# Mutations in a minibinder against cobaltochelatase CbiX

The target is sirohydrochlorin cobaltochelatase CbiX from Burkholderiales.

Target sequence: MQREPRNSLGAAPHPPPNPSHMNTTTPRLLLLAHGSRQPEWARPFEAVLAAVRASRPELRVELAYLESMQPSLAQALLEAGAAGCTQLHLVPLFLGAGGHLQRDIPQAVRDAQLQHPHLTVRVAAAAGDSPDIVAALAAYALRCAQG

Starting binder sequence: GNHDDDDEDDEEMERFFQELMDERFRRLMELMENGSDEEEILVAFIAFLMAMDMYMDFREEKKKKKKKKKK

A model of the two together, with the target as the first chain:
Amino acid sequence: MQREPRNSLGAAPHPPPNPSHMNTTTPRLLLLAHGSRQPEWARPFEAVLAAVRASRPELRVELAYLESMQPSLAQALLEAGAAGCTQLHLVPLFLGAGGHLQRDIPQAVRDAQLQHPHLTVRVAAAAGDSPDIVAALAAYALRCAQG
Amino acid sequence: GNHDDDDEDDEEMERFFQELMDERFRRLMELMENGSDEEEILVAFIAFLMAMDMYMDFREEKKKKKKKKKK
């Protein structure tokens, strides 16, 4: 019976609460969103985070913000490096690869890697290339044609 | 335009994009709170992300213009 509670609970003491060697074999997933001081701004992004954690409770998944909210991207990268993370997948919750993807994100990654040279960060493509996003846009277009 | 026209147009355009993003955010929040259909929520989320991208891209272009003026 222990197998279900460990995965469902996430941070069981023995293997999953990020012992150093477990971190080095499983990449950390970092979701990245733009921040805003708008009340409740975090809620849709936290819903994505919760859905990922529910689907894959064994993955270490965190959410960070480019501005206005905590943790910042820089803080999350530095925390990962200090915790011994060697591989991190950065997933921008943006549709396009605008100027932030070409400037601000690479700078934060370089800064974190200077302090933690063992950390490899792979930045995922923008969400607009996802088949699920394309399907949602197609559904939207079809709805507009009906209306 | 010239320097002064660009500044005023940039301020007005930034407000426009921010208001669009805020409107799409409110719509998304309403649908999520109402437990609306998953497809409708996903479409609203995409619409919100599009408006957010437009706003953030415009702010980045403003930063580039200010750096050029200082040089």
């Amino acid at each position: 019976m222990q197998r279900e509670p460990r995965n469902s609970l996430g941070a069981a003491p023995h293997p999953p609460p990020n012992p150093s060697h477990m971190n080095t074999t499983t990449p950390r997933l970092l979701l990245l969103a733009h921040g805003s001081r708008q009340p409740e701004w975090a809620r849709p992004f936290e819903a994505v985070l919760a859905a990922v954690r529910a689907s894959r409770p064994e993955l270490r998944v965190e959410l960070a913000y480019l501005e206005s909210m905590q943790p910042s991207l820089a803080q999350a990268l530095l925390e990962a490096g200090a915790a011994g993370c060697t591989q991190l997948h950065l997933v921008p919750l943006f549709l396009g690869a605008g100027g932030h993807l070409q400037r601000d994100i690479p700078q934060a990654v370089r800064d974190a890697q200077l302090q933690h040279p063992h950390l490899t960060v792979r930045v995922a493509a923008a969400a607009g290339d996802s088949p699920d996003i394309v399907a949602a846009l197609a559904a939207y277009a079809l709805r507009c044609a009906q209306g | 335009g010239n320097h002064d026209d660009d500044d005023e147009d940039d301020e007005e355009m930034e407000r426009f994009f921010q208001e669009l993003m805020d409107e799409r955010f409110r719509r998304l929040m309403e649908l999520m709170e109402n437990g609306s259909d998953e497809e409708e929520i996903l479409v609203a989320f995409i619409a919100f992300l599009m408006a957010m991208d437009m706003y953030m891209d415009f702010r980045e272009e403003k930063k580039k213009k200010k750096k050029k003026k200082k040089k």

All structures and binding effects here are computed rather than measured, and may be mistaken.

Round 1. The binder receives isoleucine in place of Phe48, which contacts target Trp41 and Phe45, and serine in place of Leu49, which contacts target Leu95. The pair is predicted to impair binding severely relative to the start. No reliable binding arrangement emerges, possibly because both mutations remove nonpolar surface facing a hydrophobic patch.

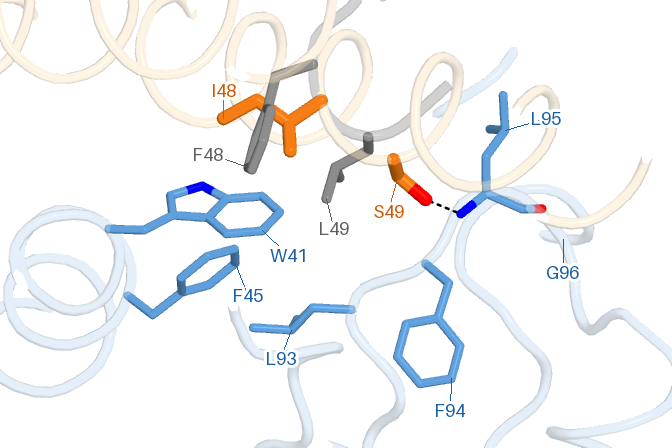
Binder Ile48 and Ser49 near target Trp41, Phe45 and Leu95, with old side chains gray, new ones orange and target residues blue. In every panel, a dashed line is a polar contact in that particular model; some don't hold up in repeat predictions, and the text doesn't count them.

Round 2. Aspartate replaces Met29, glycine Met52 and leucine Asp53. On the target, the first methionine touches Glu40 and Arg43, the second touches His34 and Trp41, and the original aspartate hydrogen-bonds to the Leu95 and Gly96 backbone. The predicted effect is strongly negative. The binder's placement is uncertain, but leucine's inability to form those bonds may contribute.

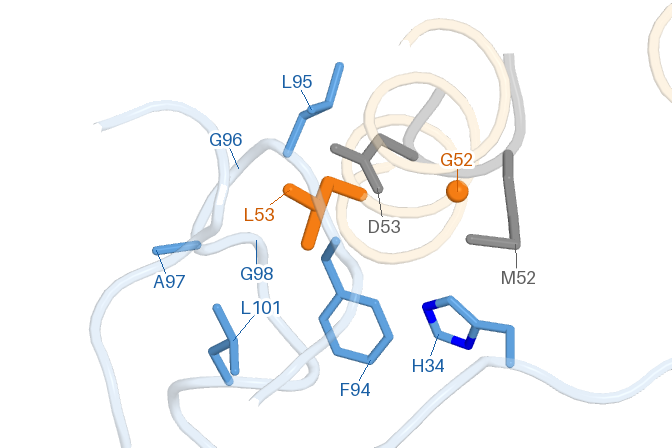
Binder Gly52 and Leu53, overlaid on the earlier pose, near target His34, Leu95 and Gly96.

Round 3. The mutations are asparagine in place of Asp22, which grazes target Gln38; lysine in place of Met50, which contacts target Leu95; and glutamate in place of Lys67, near target Arg103. This variant is expected to be a weaker binder. Its position is unresolved; a charge beside the target's leucine may outweigh any relief of repulsion from its arginine.

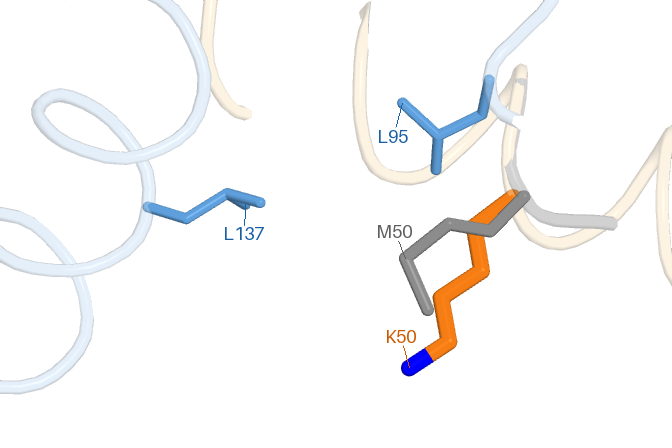
Lysine in place of binder Met50, near target Leu95 and Leu137.

Round 4. Lysine replaces Phe25, which lies against target Gln38, Glu40, Trp41 and Pro44. Prolines replace binder Glu40, which lacks a steady contact, and the hydrogen-bonding Asp53. The set is predicted to be very damaging. No dependable complex results, plausibly because prolines disrupt the second helix and lysine removes an aromatic contact.

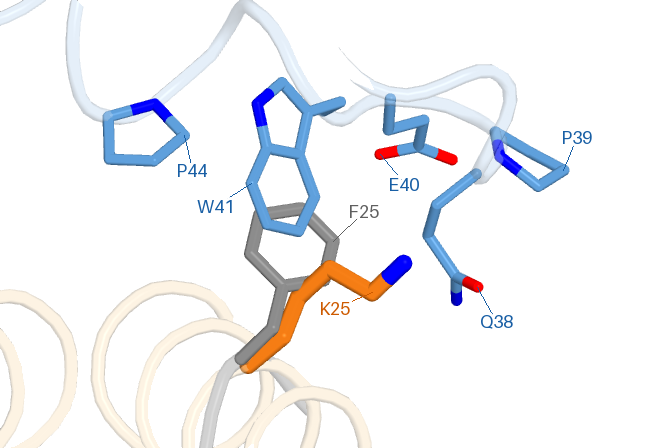
Lysine in place of binder Phe25, overlaid on the earlier pose, near target Trp41 and Pro44.

Round 5. Tyrosines replace Glu39, salt-bridged to target Arg143, and binder Phe45, which rests against target Pro44, Phe45 and Val48. Arginine replaces Asp53, the partner of the target's loop backbone. These mutations are predicted to impair binding greatly. The geometry is unclear, though arginine cannot accept hydrogen bonds as aspartate does, which may matter.

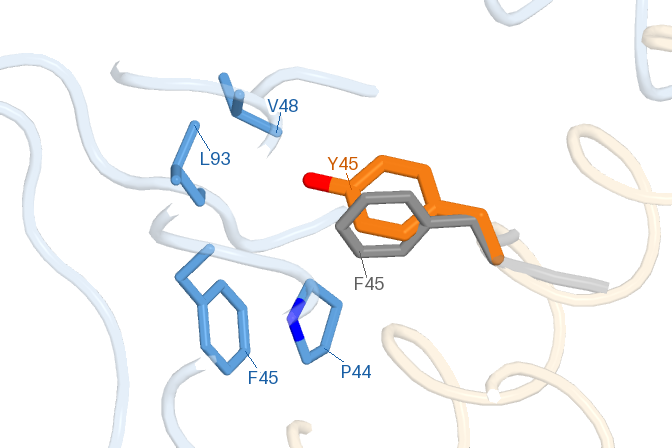
Tyrosine in place of binder Phe45, overlaid on the earlier pose, near target Pro44, Phe45 and Val48.

Round 6. Glutamate replaces Met21, which touches target Trp41, while isoleucine and arginine replace Leu49 and Met50, both against target Leu95. A much weaker binder is expected. The model cannot place it reliably; new charges facing nonpolar side chains are a possible cause.

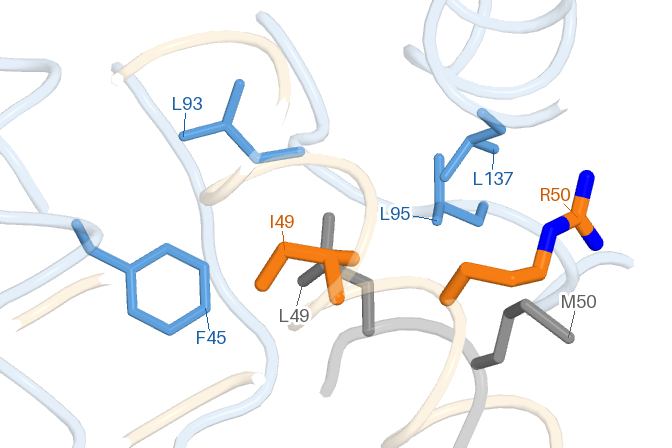
Binder Ile49 and Arg50 near target Phe45, Leu93, Leu95 and Leu137.

Round 7. Leucine replaces Met21, next to target Trp41; glutamine replaces Met29, next to target Glu40 and Arg43; and leucine replaces Asp53, bonded to target Leu95 and Gly96. The predicted effect is sharply negative. No trustworthy contacts emerge, but the first two mutations are chemically milder, which casts suspicion on losing Asp53.

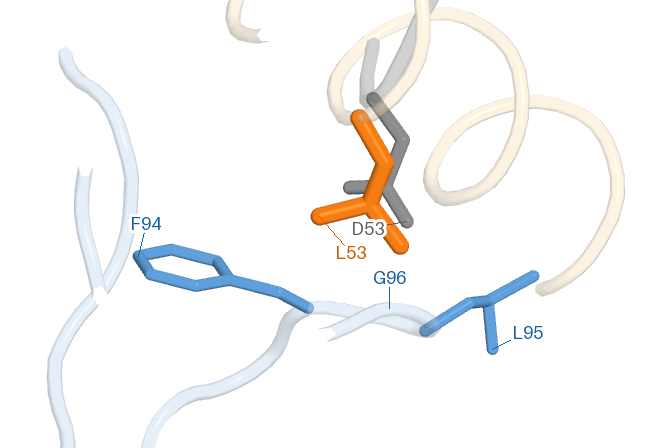
Leucine in place of binder Asp53, overlaid on the earlier pose, near target Leu95 and Gly96.

Round 8. The starting design, still the running best, receives leucine in place of Ile46, which contacts target Leu95, Ile133 and Leu137, and glutamate in place of Asp57, which skims target Gly98 and Gly99. The pair is predicted to improve binding and is carried forward. Leu46 retains target Ile133 and Leu137, while Glu57 has no steady partner. Leucine's shape may fit better, but the contacts do not clearly explain the gain.

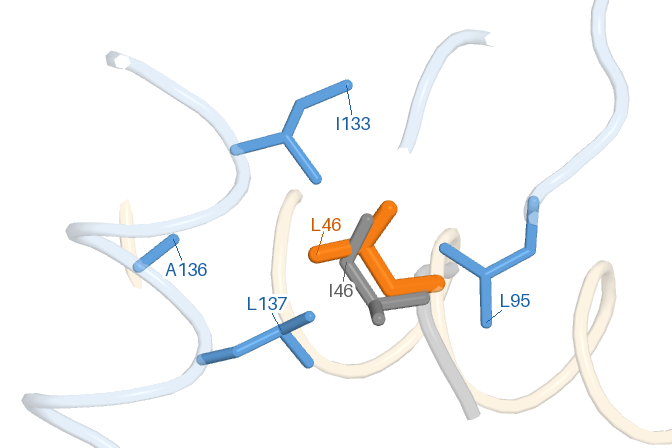
Leucine in place of binder Ile46, near target Leu95, Ile133 and Leu137.

Round 9. Valine replaces Phe25, which contacts target Glu40, Trp41 and Pro44; arginine replaces Leu46, against target Ile133 and Leu137; and glycine replaces Met52, against target His34 and Phe45. The combination is predicted to be highly damaging. No convincing complex forms, perhaps because two side chains shrink while a charge enters a hydrophobic site.

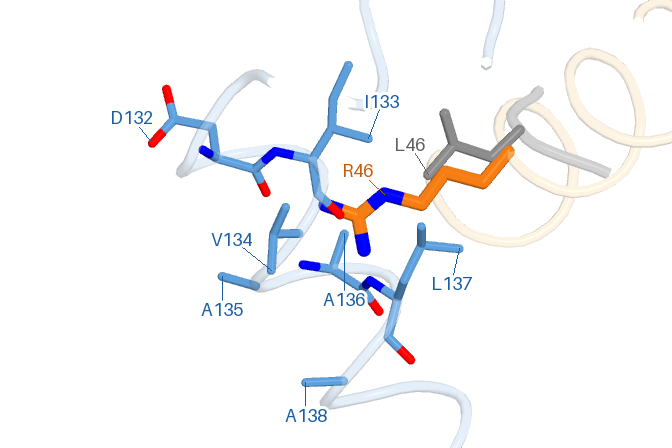
Arginine in place of binder Leu46, overlaid on the earlier pose, near target Ile133 and Leu137.

Round 10. The binder takes isoleucine in place of Met29, which now touches target Arg43 and Pro44, and methionine in place of Leu42, which touches target Ala136. The predicted effect is negative. Met42 keeps its partner, whereas Ile29 loses target Pro44. The branched side chain may lack methionine's reach, although neither mutation is tested alone.

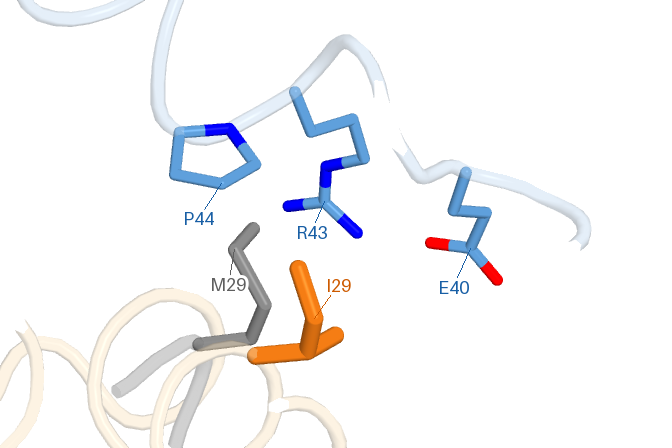
Isoleucine in place of binder Met29, near target Glu40, Arg43 and Pro44.

Round 11. Aspartates replace Glu33, salt-bridged to target Arg43, and Glu39, now only brushing target Arg143. Tyrosine replaces Met56, which contacts target His34. This variant is expected to be a stronger binder and becomes the running best. Both aspartates form salt bridges with their respective arginines. Tyr56 lies against target His34 and Glu67 and hydrogen-bonds to that glutamate and the target's Gly35 backbone. These polar contacts may jointly outweigh a lost salt bridge between binder Arg59 and target Glu67.

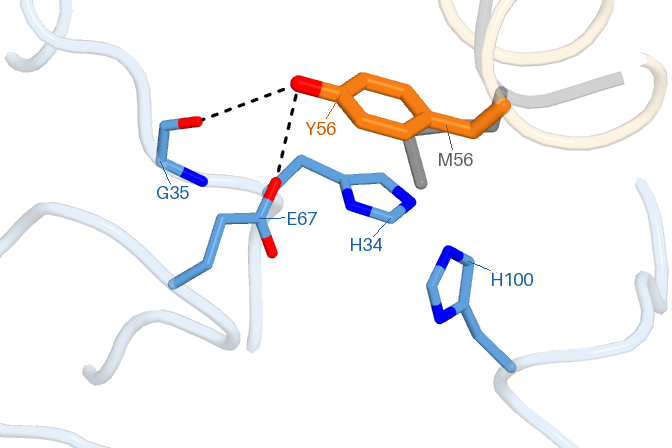
Tyrosine in place of binder Met56, near target His34, Gly35 and Glu67.

Round 12. The mutations are tyrosine in place of Phe25, which contacts target Gln38, Glu40, Trp41 and Pro44, and glycine in place of Met50, which contacts target Leu95. They are predicted to be advantageous, and both are kept. Tyr25 preserves most ring contacts and hydrogen-bonds to the target's Glu40 backbone. Gly50 scarcely reaches target Leu95, but binder Leu46 now meets it. The new bond, the repacking or both could be responsible.

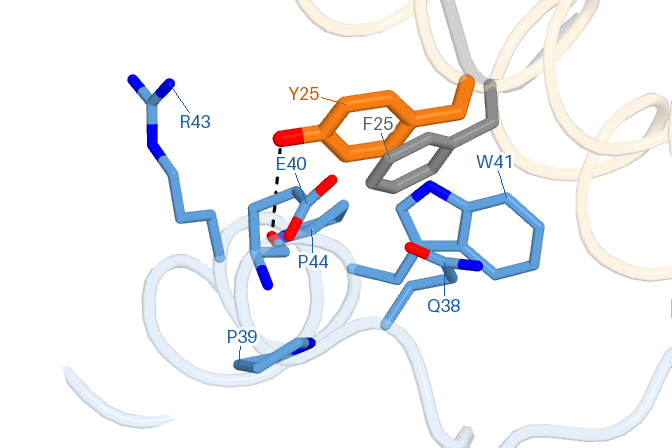
Tyrosine in place of binder Phe25, near target Glu40, Trp41 and Pro44.

Round 13. Tyrosine replaces Asp22, which grazes target Trp41; lysine replaces Leu42, against target Ile133; and tyrosine replaces binder Phe45, against target Pro44, Phe45 and Val48. The set is predicted to impair binding substantially. Tyr22 and Tyr45 gain hydrogen bonds to target Ser36 and the Pro44 backbone, respectively. However, Lys42 has no steady partner, Tyr45 loses target Phe45, and binder Leu46 and Leu49 also shed contacts. The added bonds apparently cannot offset poorer hydrophobic packing.

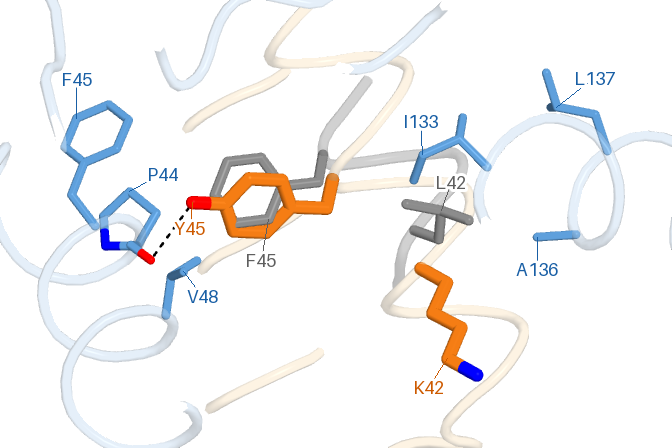
Binder Lys42 and Tyr45 near target Pro44, Phe45, Val48 and Ile133.

Round 14. Tryptophan replaces Asp39, which touches target Tyr140 and pairs with Arg143. Tyrosine replaces Leu49, nestled among target Phe45, Leu93, Phe94 and Leu95. The predicted effect is strongly negative, with no reliable placement. Tyrosine may overfill the pocket, and tryptophan cannot preserve the salt bridge.

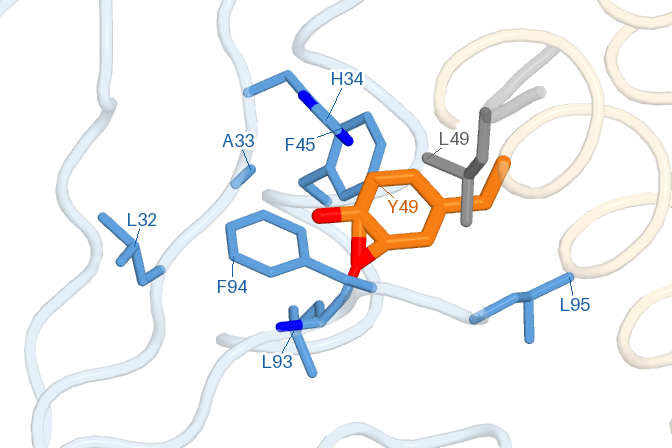
Tyrosine in place of binder Leu49, near target Phe45, Leu93, Phe94 and Leu95.

Round 15. The binder receives serine in place of Asp22, at the edge of target Trp41, and glycine in place of Leu49, in the pocket just described. A weaker binder is expected. Ser22 stays peripheral, Gly49 only brushes target His34, and binder Asp53 and Asp33 lose their backbone bonds and salt bridge, respectively. Emptying the pocket may loosen the wider interface.

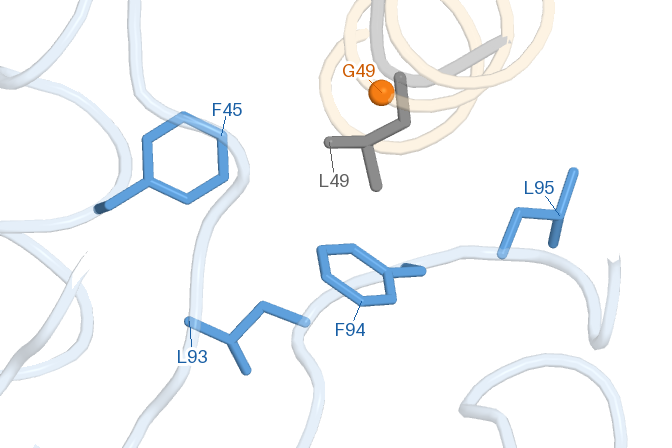
Glycine in place of binder Leu49, near target Phe45, Leu93, Phe94 and Leu95.

Round 16. Glutamate replaces Asp33, paired with target Arg43; tyrosine replaces Met52, against target His34 and Phe45; and arginine replaces Asp53, hydrogen-bonded to target His34 and the Leu95 and Gly96 backbone. The mutations are predicted to be very damaging. The arrangement is uncertain, but crowding and lost hydrogen bonds are plausible causes.

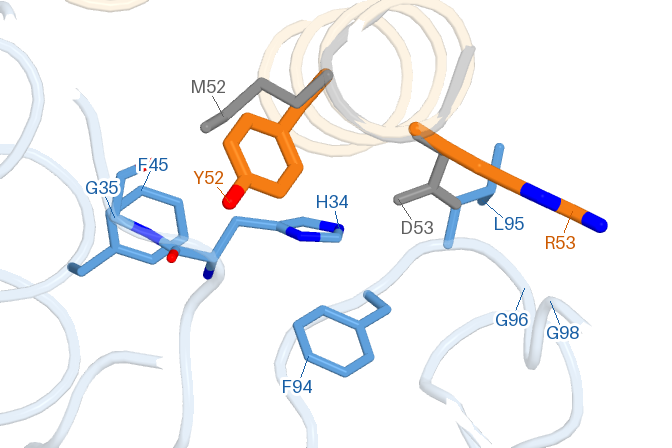
Binder Tyr52 and Arg53, overlaid on the earlier pose, near target His34, Leu95 and Gly96.

The overall best design comes from round 12 and is expected to be a much stronger binder than the start. It carries the new residues Tyr25, Asp33, Asp39, Leu46, Gly50, Tyr56 and Glu57.

Final binder sequence: GNHDDDDEDDEEMERFFQELMDERYRRLMELMDNGSDEDEILVAFLAFLGAMDMYYEFREEKKKKKKKKKK

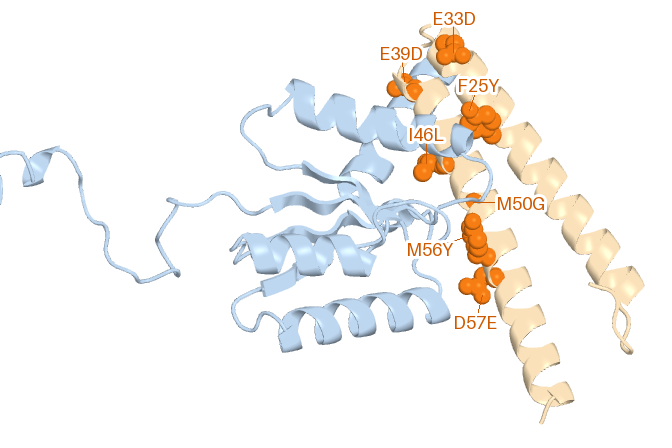
The final complex, with the target pale blue, the binder pale orange and side chains that differ from the start as orange spheres.

The predictions favor a hydrophobic center, with binder Phe45, Phe48, Leu49 and Met52 around target Phe45, and binder Leu42 and Leu46 against target Ile133. Around it, they favor hydrogen bonds to the target's backbone from aspartate at binder position 53 and tyrosines at 25 and 56. Acidic residues at binder positions 33 and 39 complement target Arg43 and Arg143, while binder position 50 can do without a side chain.

The predictions disfavor replacing binder Asp53, Leu49 or Met52, losing the ring at position 25, adding a hydroxyl to binder Phe45, placing charges against the hydrophobic patch and putting proline in the second helix. Because every round combines mutations, each preference for a single position remains an inference.